# A minibinder against Marinobacterium alpha-ribazole-5'-phosphate phosphatase

The starting design is a 94-residue helical minibinder that lays its fourth helix against alpha-ribazole-5'-phosphate phosphatase from Marinobacterium. Helices 2 and 3 add supporting contacts, and the C-terminal tail reaches in among the target's loops.

Target sequence: MSLTLELLRHGETIRGRCYLGRTDAPLNERGWQQMHEGLSQRSADQYDAIISSPRSRCLDFARAWADDDRLSIEPRIAEYDFGEWDGMTGEELYERYPQALSRFWSDPWRYPPPGAESMPAFFTRLESCLDDLKRMYTGRVLLICHGGVICVMRSLIERLPREQLFECMPKHGSLHLFEDIDQ

Starting design: SADDLSPEERERMRRRFERALERLLELGRERGIDIEEFDEDDPDALREVGQFIQENGELFVEMMANFPAMSPESRKVFRKIFAAMAYLWESFFQ

Modelled complex:
């Protein structure tokens, strides 16, 4: 028996283009539309479980769309914690911390933002979640989550080298399918 | 800081910046990616260019290490490069 995971990235938020981890920004109107479009070929009853990040940009949609006993909240699939850079744009960071920004873009394992979660910690909590899902489910599970989470999950499932992590840049509202996940 | 650079050091940094930029532009042309002229208001173009730059990250790191010596002529193109990278990383982590 094997697990099928579908991962939906949240839509655009009222904060627009910035680094969002702990900052709890709700979806804007376009963001709601993007997520409905991503699931346009799905219904909630097709899933054995629907699991949402605790962030409003995920959970607000999950509560509206799932509206049954299958929904649960999973803190481990919250987005990367950007520490002191949370809520800032790349332009703001370039103006204030251009060298730190460049270092982060070049090697986020070595140069995380100040006060941020380490990349190993981010991977560990997502791997722990994936391992639990493999043990708990043999059917179809929907995760409503974030861009960074989707890329790490793909890397873990497909056993990709670290260098390929950022080749997966999911669009807002996109749905990503991983079938036949075993052990 | 940039104020501590001798004229010789600044010129050396400028040449390193421009060599990295020229190489990135050459690789882009080989792939059919026009870094100098892509539409900065098109999200698909930003993502495509940003992903290309990320795949050639060593050149971007070289440019950033030498960016204080960037010539005015290179500024327009570098702004487009930065816009693509900023879009990629802001879009990736939310």
């Amino acid at each position: 028996m094997s697990l099928t995971l579908e991962l939906l990235r949240h839509g655009e938020t009222i904060r627009g283009r910035c680094y969002l981890g702990r900052t709890d920004a709700p979806l804007n109107e376009r963001g709601w539309q993007q997520m409905h479009e991503g699931l346009s070929q799905r219904s909630a009853d097709q899933y054995d479980a629907i699991i949402s990040s605790p962030r409003s940009r995920c959970l607000d949609f999950a509560r509206a769309w799932a509206d049954d006993d299958r929904l649960s909240i999973e803190p481990r699939i919250a987005e990367y914690d950007f520490g002191e850079w949370d809520g800032m744009t790349g332009e703001e960071l370039y103006e204030r911390y251009p060298q730190a920004l460049s270092r982060f873009w070049s090697d986020p394992w070595r140069y995380p933002p100040p006060g941020a979660e380490s990349m190993p910690a981010f991977f560990t909590r997502l791997e722990s979640c994936l391992d639990d899902l493999k043990r708990m489910y043999t059917g179809r599970v929907l995760l409503i989550c974030h861009g960074g989470v989707i890329c790490v999950m793909r890397s873990l499932i497909e056993r990709l080298p670290r260098e390929q992590l950022f080749e997966c840049m999911p669009k807002h509202g996109s749905l990503h399918l991983f079938e036949d996940i075993d052990q | 800081s940039a104020d501590d650079l001798s004229p010789e050091e600044r010129e050396r940094m400028r040449r390193r910046f421009e060599r990295a930029l020229e190489r990135l532009l050459e690789l882009g042309r080989e792939r059919g990616i026009d870094i100098e002229e892509f539409d900065e208001d098109d999200p698909d173009a930003l993502r495509e260019v940003g992903q290309f730059i990320q795949e050639n990250g060593e050149l971007f790191v070289e440019m950033m290490a030498n960016f204080p010596a960037m010539s005015p002529e290179s500024r327009k193109v570098f702004r487009k490069i930065f816009a693509a990278m900023a879009y990629l990383w802001e879009s990736f982590f939310q």

All structures and outcomes here are computed rather than measured, with each effect judged by comparing predicted interfaces. Every mutant is made from, and compared with, the working design, meaning the best so far. Mutations always refer to the binder.

## The face of helix 4

Q: Binder W89 rests against target Y19, F104, W105, P108 and F166. What does W89F do?

A: The modelled interface improves greatly, and W89F joins the working design. Phenylalanine keeps the aromatic partners, giving up P108, while binder Q51 and Q54 gain hydrogen bonds to the target backbone. The smaller ring may let the binder settle more comfortably.

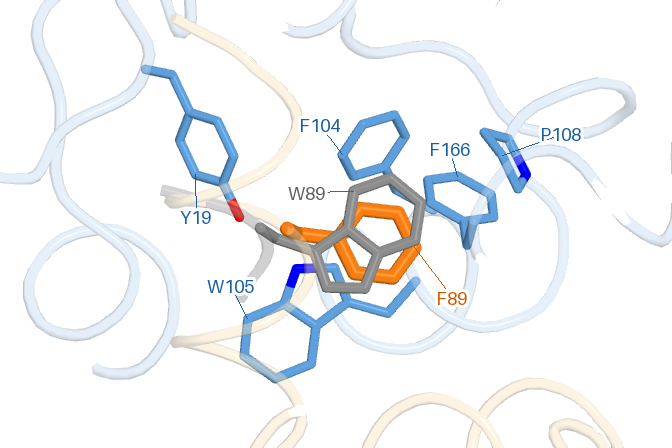
W89F, with the old side chain gray, the new one orange, and target Y19, F104, W105, P108 and F166 blue. In every panel, a dashed line is a polar contact in that particular model; the text follows the consensus of the predictions, so the two can differ.

Q: Binder F89 now touches target Y19, F104, W105 and F166. How does F89I fare?

A: This mutant is expected to be a weaker binder. Isoleucine loses target Y19 and F104, suggesting that a short, branched side chain cannot span this aromatic cluster.

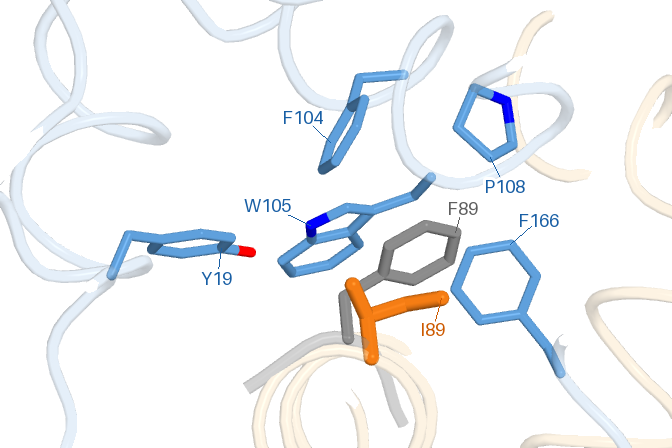
F89I among target Y19, F104, W105 and F166.

Q: Binder F82 lies against target Y94 and W105. What follows from F82R?

A: The modelled interface deteriorates. Arginine keeps target Y94 but loses W105, probably because a flexible, charged side chain covers these rings less well than phenylalanine.

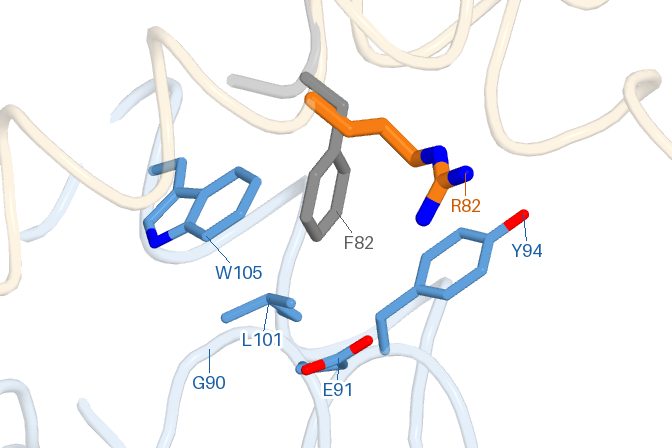
F82R beside target Y94, L101 and W105.

Q: Binder E90 contacts target R17 and Y19, forming a salt bridge to R17 and a hydrogen bond to the backbone of target G90. What about E90G?

A: Weaker binding is predicted. Glycine loses these interactions and only grazes target R9. Its flexibility may also loosen the helix.

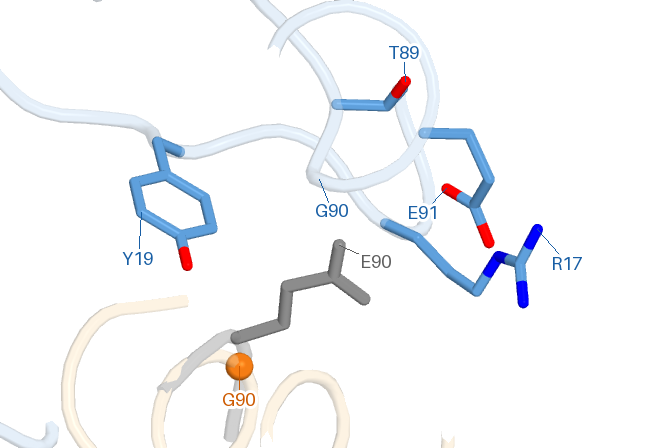
E90G with target R17, Y19 and G90.

## Helix 3 alongside helix 4

Q: Binder F67 touches target Y94, and binder F89 sits in the aromatic cluster. What happens with F67M and F89L together?

A: The modelled interface deteriorates sharply. Methionine still meets target Y94, but leucine loses target Y19 and F104. The resemblance to F89I points toward leucine, though the pair does not isolate it.

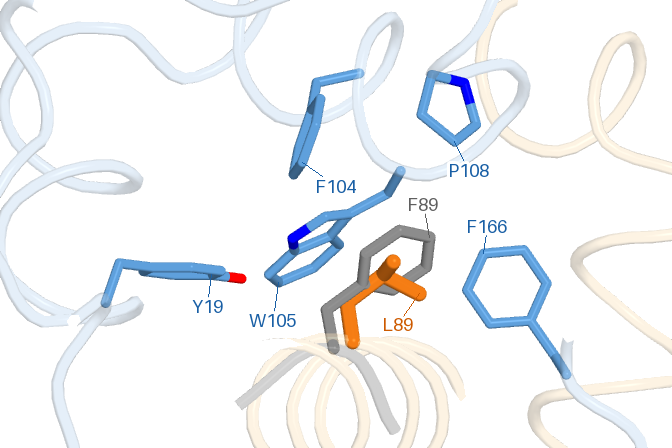
F89L among target Y19, F104, W105 and F166.

Q: Binder G57 just brushes target S106. What is the effect of G57F?

A: A much weaker binder is expected. The ring reaches target W105 and S106, but binder Q51 and Q54 lose their hydrogen bonds to the target backbone. Bulk here probably pushes the surfaces out of alignment.

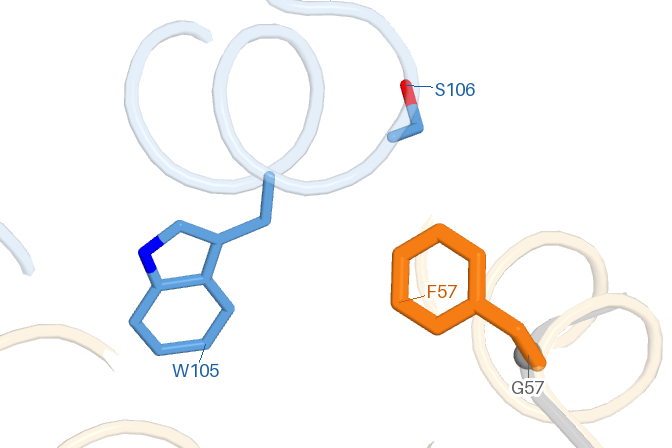
G57F near target W105 and S106, with the old binder laid onto the new pose.

Q: Binder M64 contacts target Y94, P98, Q99 and S102, while binder E90 pairs with target R17. How do M64L and E90L fare together?

A: Predicted binding is far weaker. The binder cannot be placed reliably, so contacts offer no explanation. Removing the glutamate's charge is a plausible cause, given E90G, but M64L may contribute.

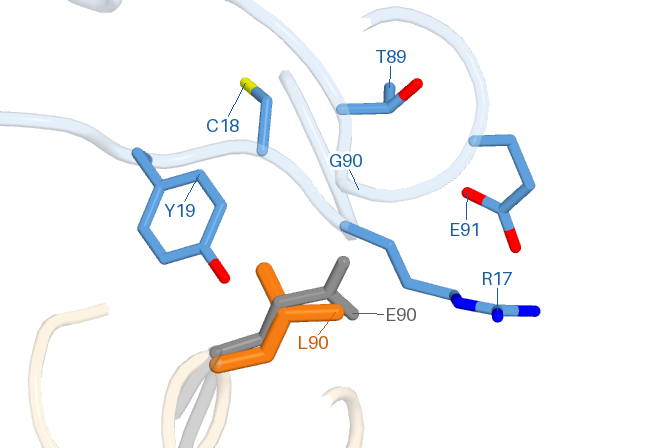
E90L with target R17, Y19 and G90.

Q: Binder A83, on helix 4, has no consistent contact with the target. What does A83N change?

A: The modelled interface is essentially unchanged, and alanine stays. Asparagine only skims target R17, so this position appears peripheral.

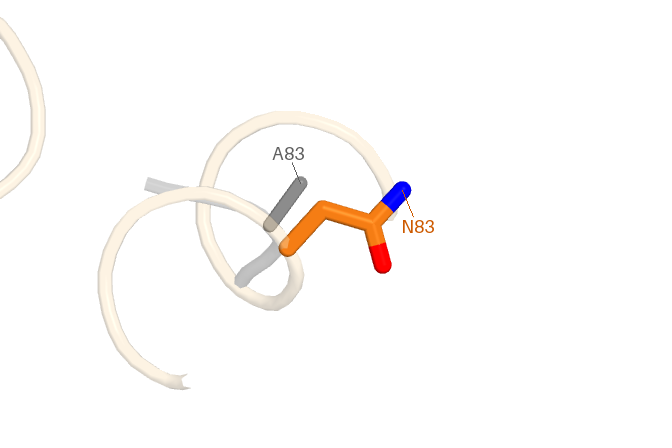
A83N, with no target residue close enough to be drawn.

## The C-terminal end and the patch around target Y94

Q: Binder F92 nestles among target G148, C151, L165, F166 and M169, with a backbone hydrogen bond to G148. What comes of F92S?

A: The modelled interface deteriorates severely. Serine keeps the backbone bond but packs against target F166 alone. The position's value therefore seems to lie largely in filling this hydrophobic pocket.

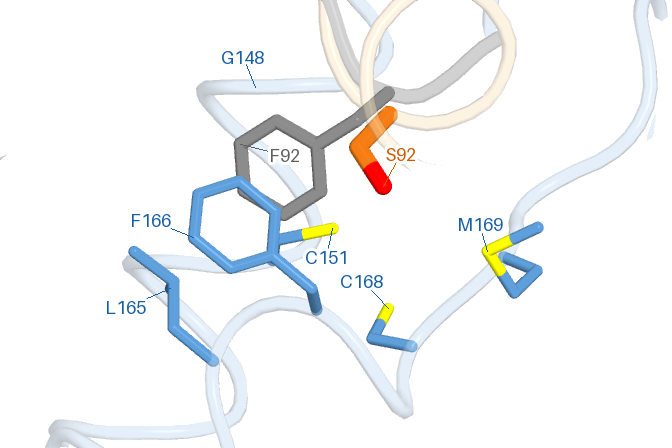
F92S among target G148, C151, L165, F166 and M169.

Q: Binder F67 leans on target Y94. How does F67A compare?

A: This mutant is expected to be a stronger binder and becomes the working design. Alanine hardly reaches target Y94, and binder M64 loses its contacts with target P98 and Q99. The contacts do not explain the gain.

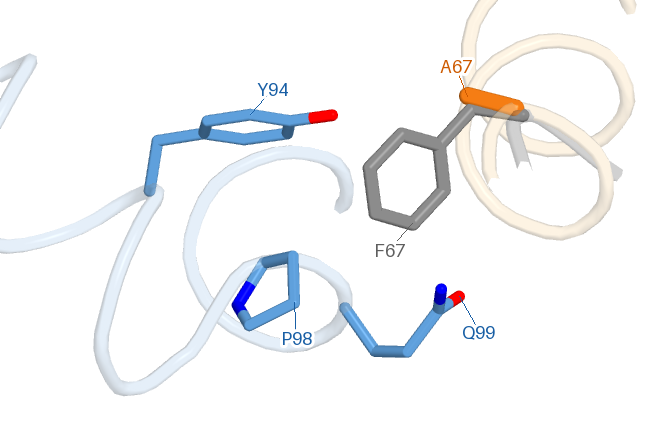
F67A near target Y94, P98 and Q99.

Q: Binder G57 lies near target S106, and binder F93 touches target Y80, F82, F104 and F166. What do G57T and F93M do together?

A: Much weaker binding is predicted. Threonine presses on target S106. Methionine keeps target F82 and picks up Y19 and a backbone bond to L20, but loses Y80, F104 and F166. Crowding at 57, lost aromatic packing at 93, or both could be responsible.

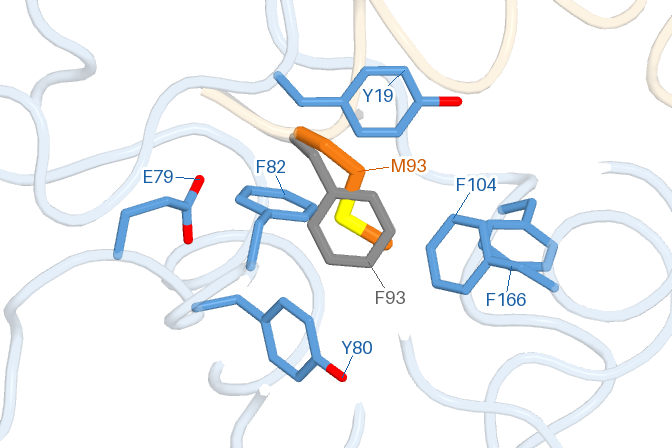
F93M with target Y19, Y80, F82, F104 and F166.

## Around target W105

Q: Binder F82 now touches target G90, E91, Y94, L101 and W105, and binder M85 also meets W105. What results from F82N with M85W?

A: The modelled interface deteriorates greatly, and no dependable binding arrangement emerges. A small polar residue at 82 could leave the hydrophobic surface uncovered, and tryptophan at 85 could crowd it, but their effects cannot be separated.

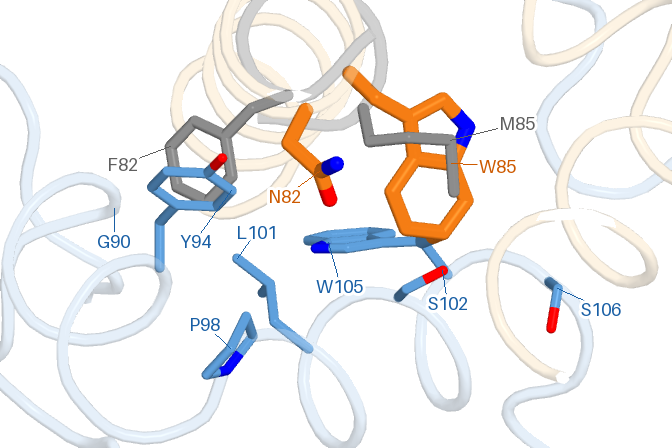
F82N and M85W near target Y94, L101 and W105.

Q: Binder F89 still contacts target Y19, F104, W105 and F166. What about F89R?

A: The mutant is expected to be a far weaker binder. Arginine hydrogen-bonds to the backbone of target W105 but loses F104, and binder Q51 and Q54 lose their bonds to the target backbone. Burying a charge among these rings probably costs more than the new bond repays.

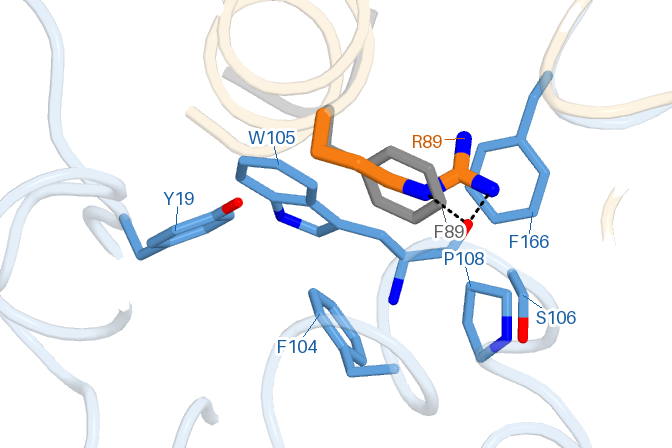
F89R among target Y19, F104, W105 and F166.

Q: Binder M64 touches target Y94 and S102, and binder F89 occupies the aromatic cluster. How do M64Y and F89Y fare?

A: The modelled interface deteriorates markedly. Both tyrosines keep the old partners, with binder Y64 adding target P98, and binder Y89 adding target P108 and a bond to the W105 backbone. Binder Q54 loses its own bond to that backbone. Extra bulk at either position may spoil the fit.

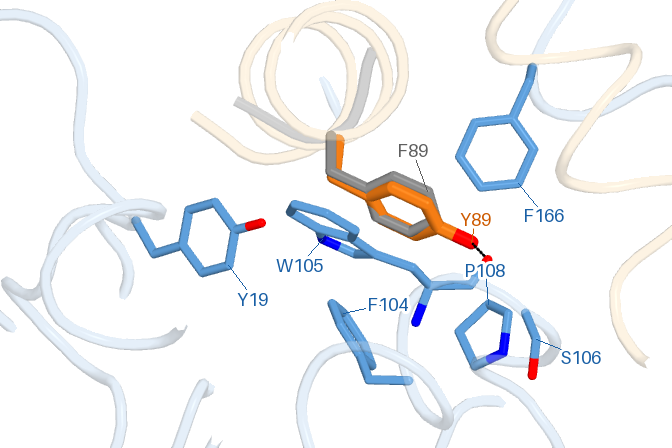
F89Y among target Y19, F104, W105, P108 and F166.

Q: Binder F82 covers the patch around target Y94 and W105, while binder F93 meets target Y80, F82, F104 and F166. What follows from F82Y with F93Y?

A: Predicted binding stays about level, and neither mutation is kept. Binder Y82 retains target Y94 and W105, while binder Y93 moves to target R17, C18 and Y19, its backbone bonding to R9. The new contacts may offset those lost.

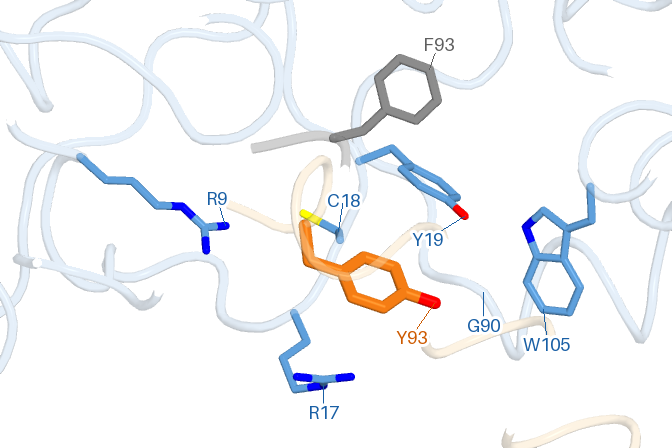
F93Y near target R9, R17, C18 and Y19, with the old binder laid onto the new pose.

## Around target M169

Q: Binder F92 fills the pocket lined by target G148, C151, L165, F166 and M169. What does F92Y do?

A: A weaker binder is expected. The contacts are unchanged and do not explain why, though the hydroxyl may be costly to bury in nonpolar surroundings.

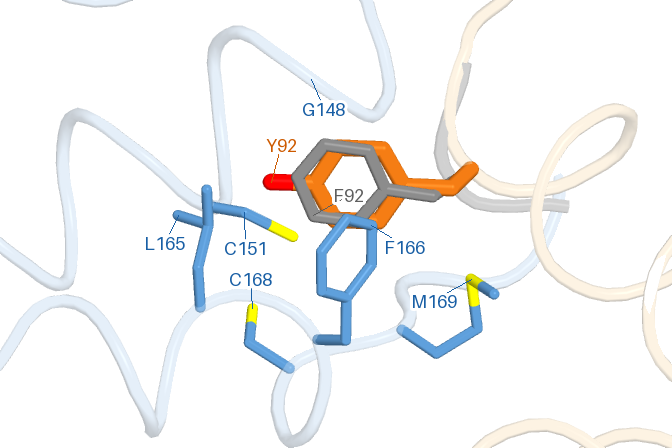
F92Y among target G148, C151, L165, F166 and M169.

Q: Binder R47, on helix 2, touches target M169, and binder M64 meets target Y94 and S102. What happens with R47V and M64V?

A: The modelled interface improves, and both mutations enter the working design. Binder V47 keeps target M169, while binder V64 adds target P98 and a hydrogen bond from its backbone to target Q99. Removing a positive charge near target K171 may help, as may a closer fit at 64, but neither mutation is tested alone.

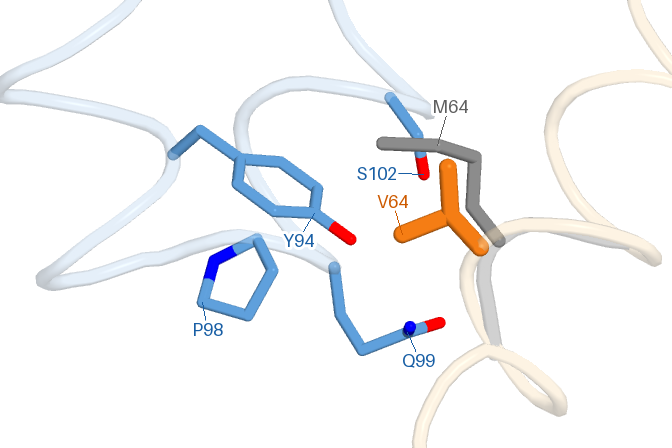
M64V beside target Y94, P98, Q99 and S102.

Q: The backbone of binder S91 hydrogen-bonds to target R9. How does S91T compare?

A: The modelled interface holds steady, so serine remains. Threonine keeps the bond and adds contact with target M169, apparently to little effect.

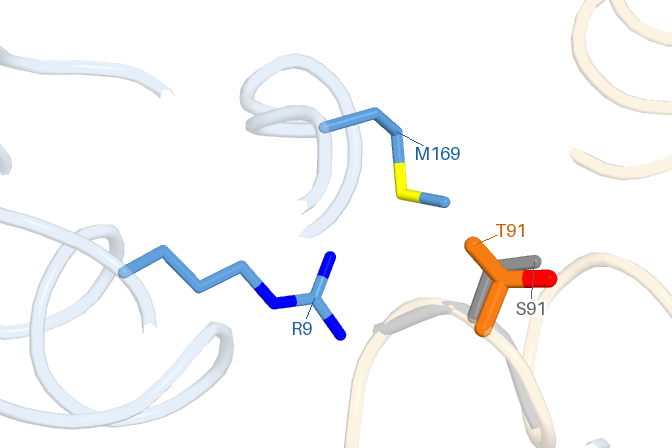
S91T with target R9 and M169.

## What this target wants from a binder

The best design overall carries R47V, M64V, F67A and W89F. Its interface is confidently predicted, and it is expected to be a much stronger binder than the start.

Final design: SADDLSPEERERMRRRFERALERLLELGRERGIDIEEFDEDDPDALVEVGQFIQENGELFVEMVANAPAMSPESRKVFRKIFAAMAYLFESFFQ

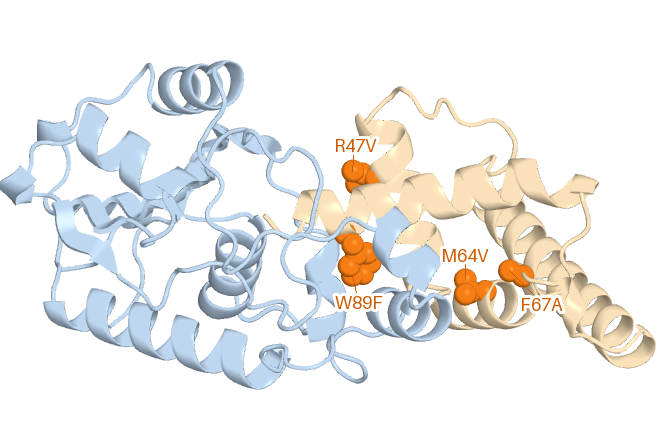
The final complex, with the target pale blue, the binder pale orange and side chains that differ from the start as orange spheres.

The predictions favor an interface carried by aromatic residues on helix 4 and the tail. Phenylalanine suits binder position 89, against target Y19, F104, W105 and F166, and position 92, in the pocket by target C151 and L165. Positions 82 and 93 also appear to prefer rings, and tolerate tyrosine when changed together.

Around this core, the predictions favor glutamate at binder position 90 to pair with target R17, and glycine at 57, which seems to leave room for binder Q51 and Q54 to reach the target backbone. Compact nonpolar residues do well on the supporting helices: alanine at 67, and valines at 47 and 64 as a pair.

They disfavor arginine at binder positions 82 and 89, tryptophan or an aliphatic side chain at 89, serine or tyrosine at 92, bulk at 57, and loss of the acid at 90. Added contacts alone are a poor guide, especially when they displace neighboring hydrogen bonds.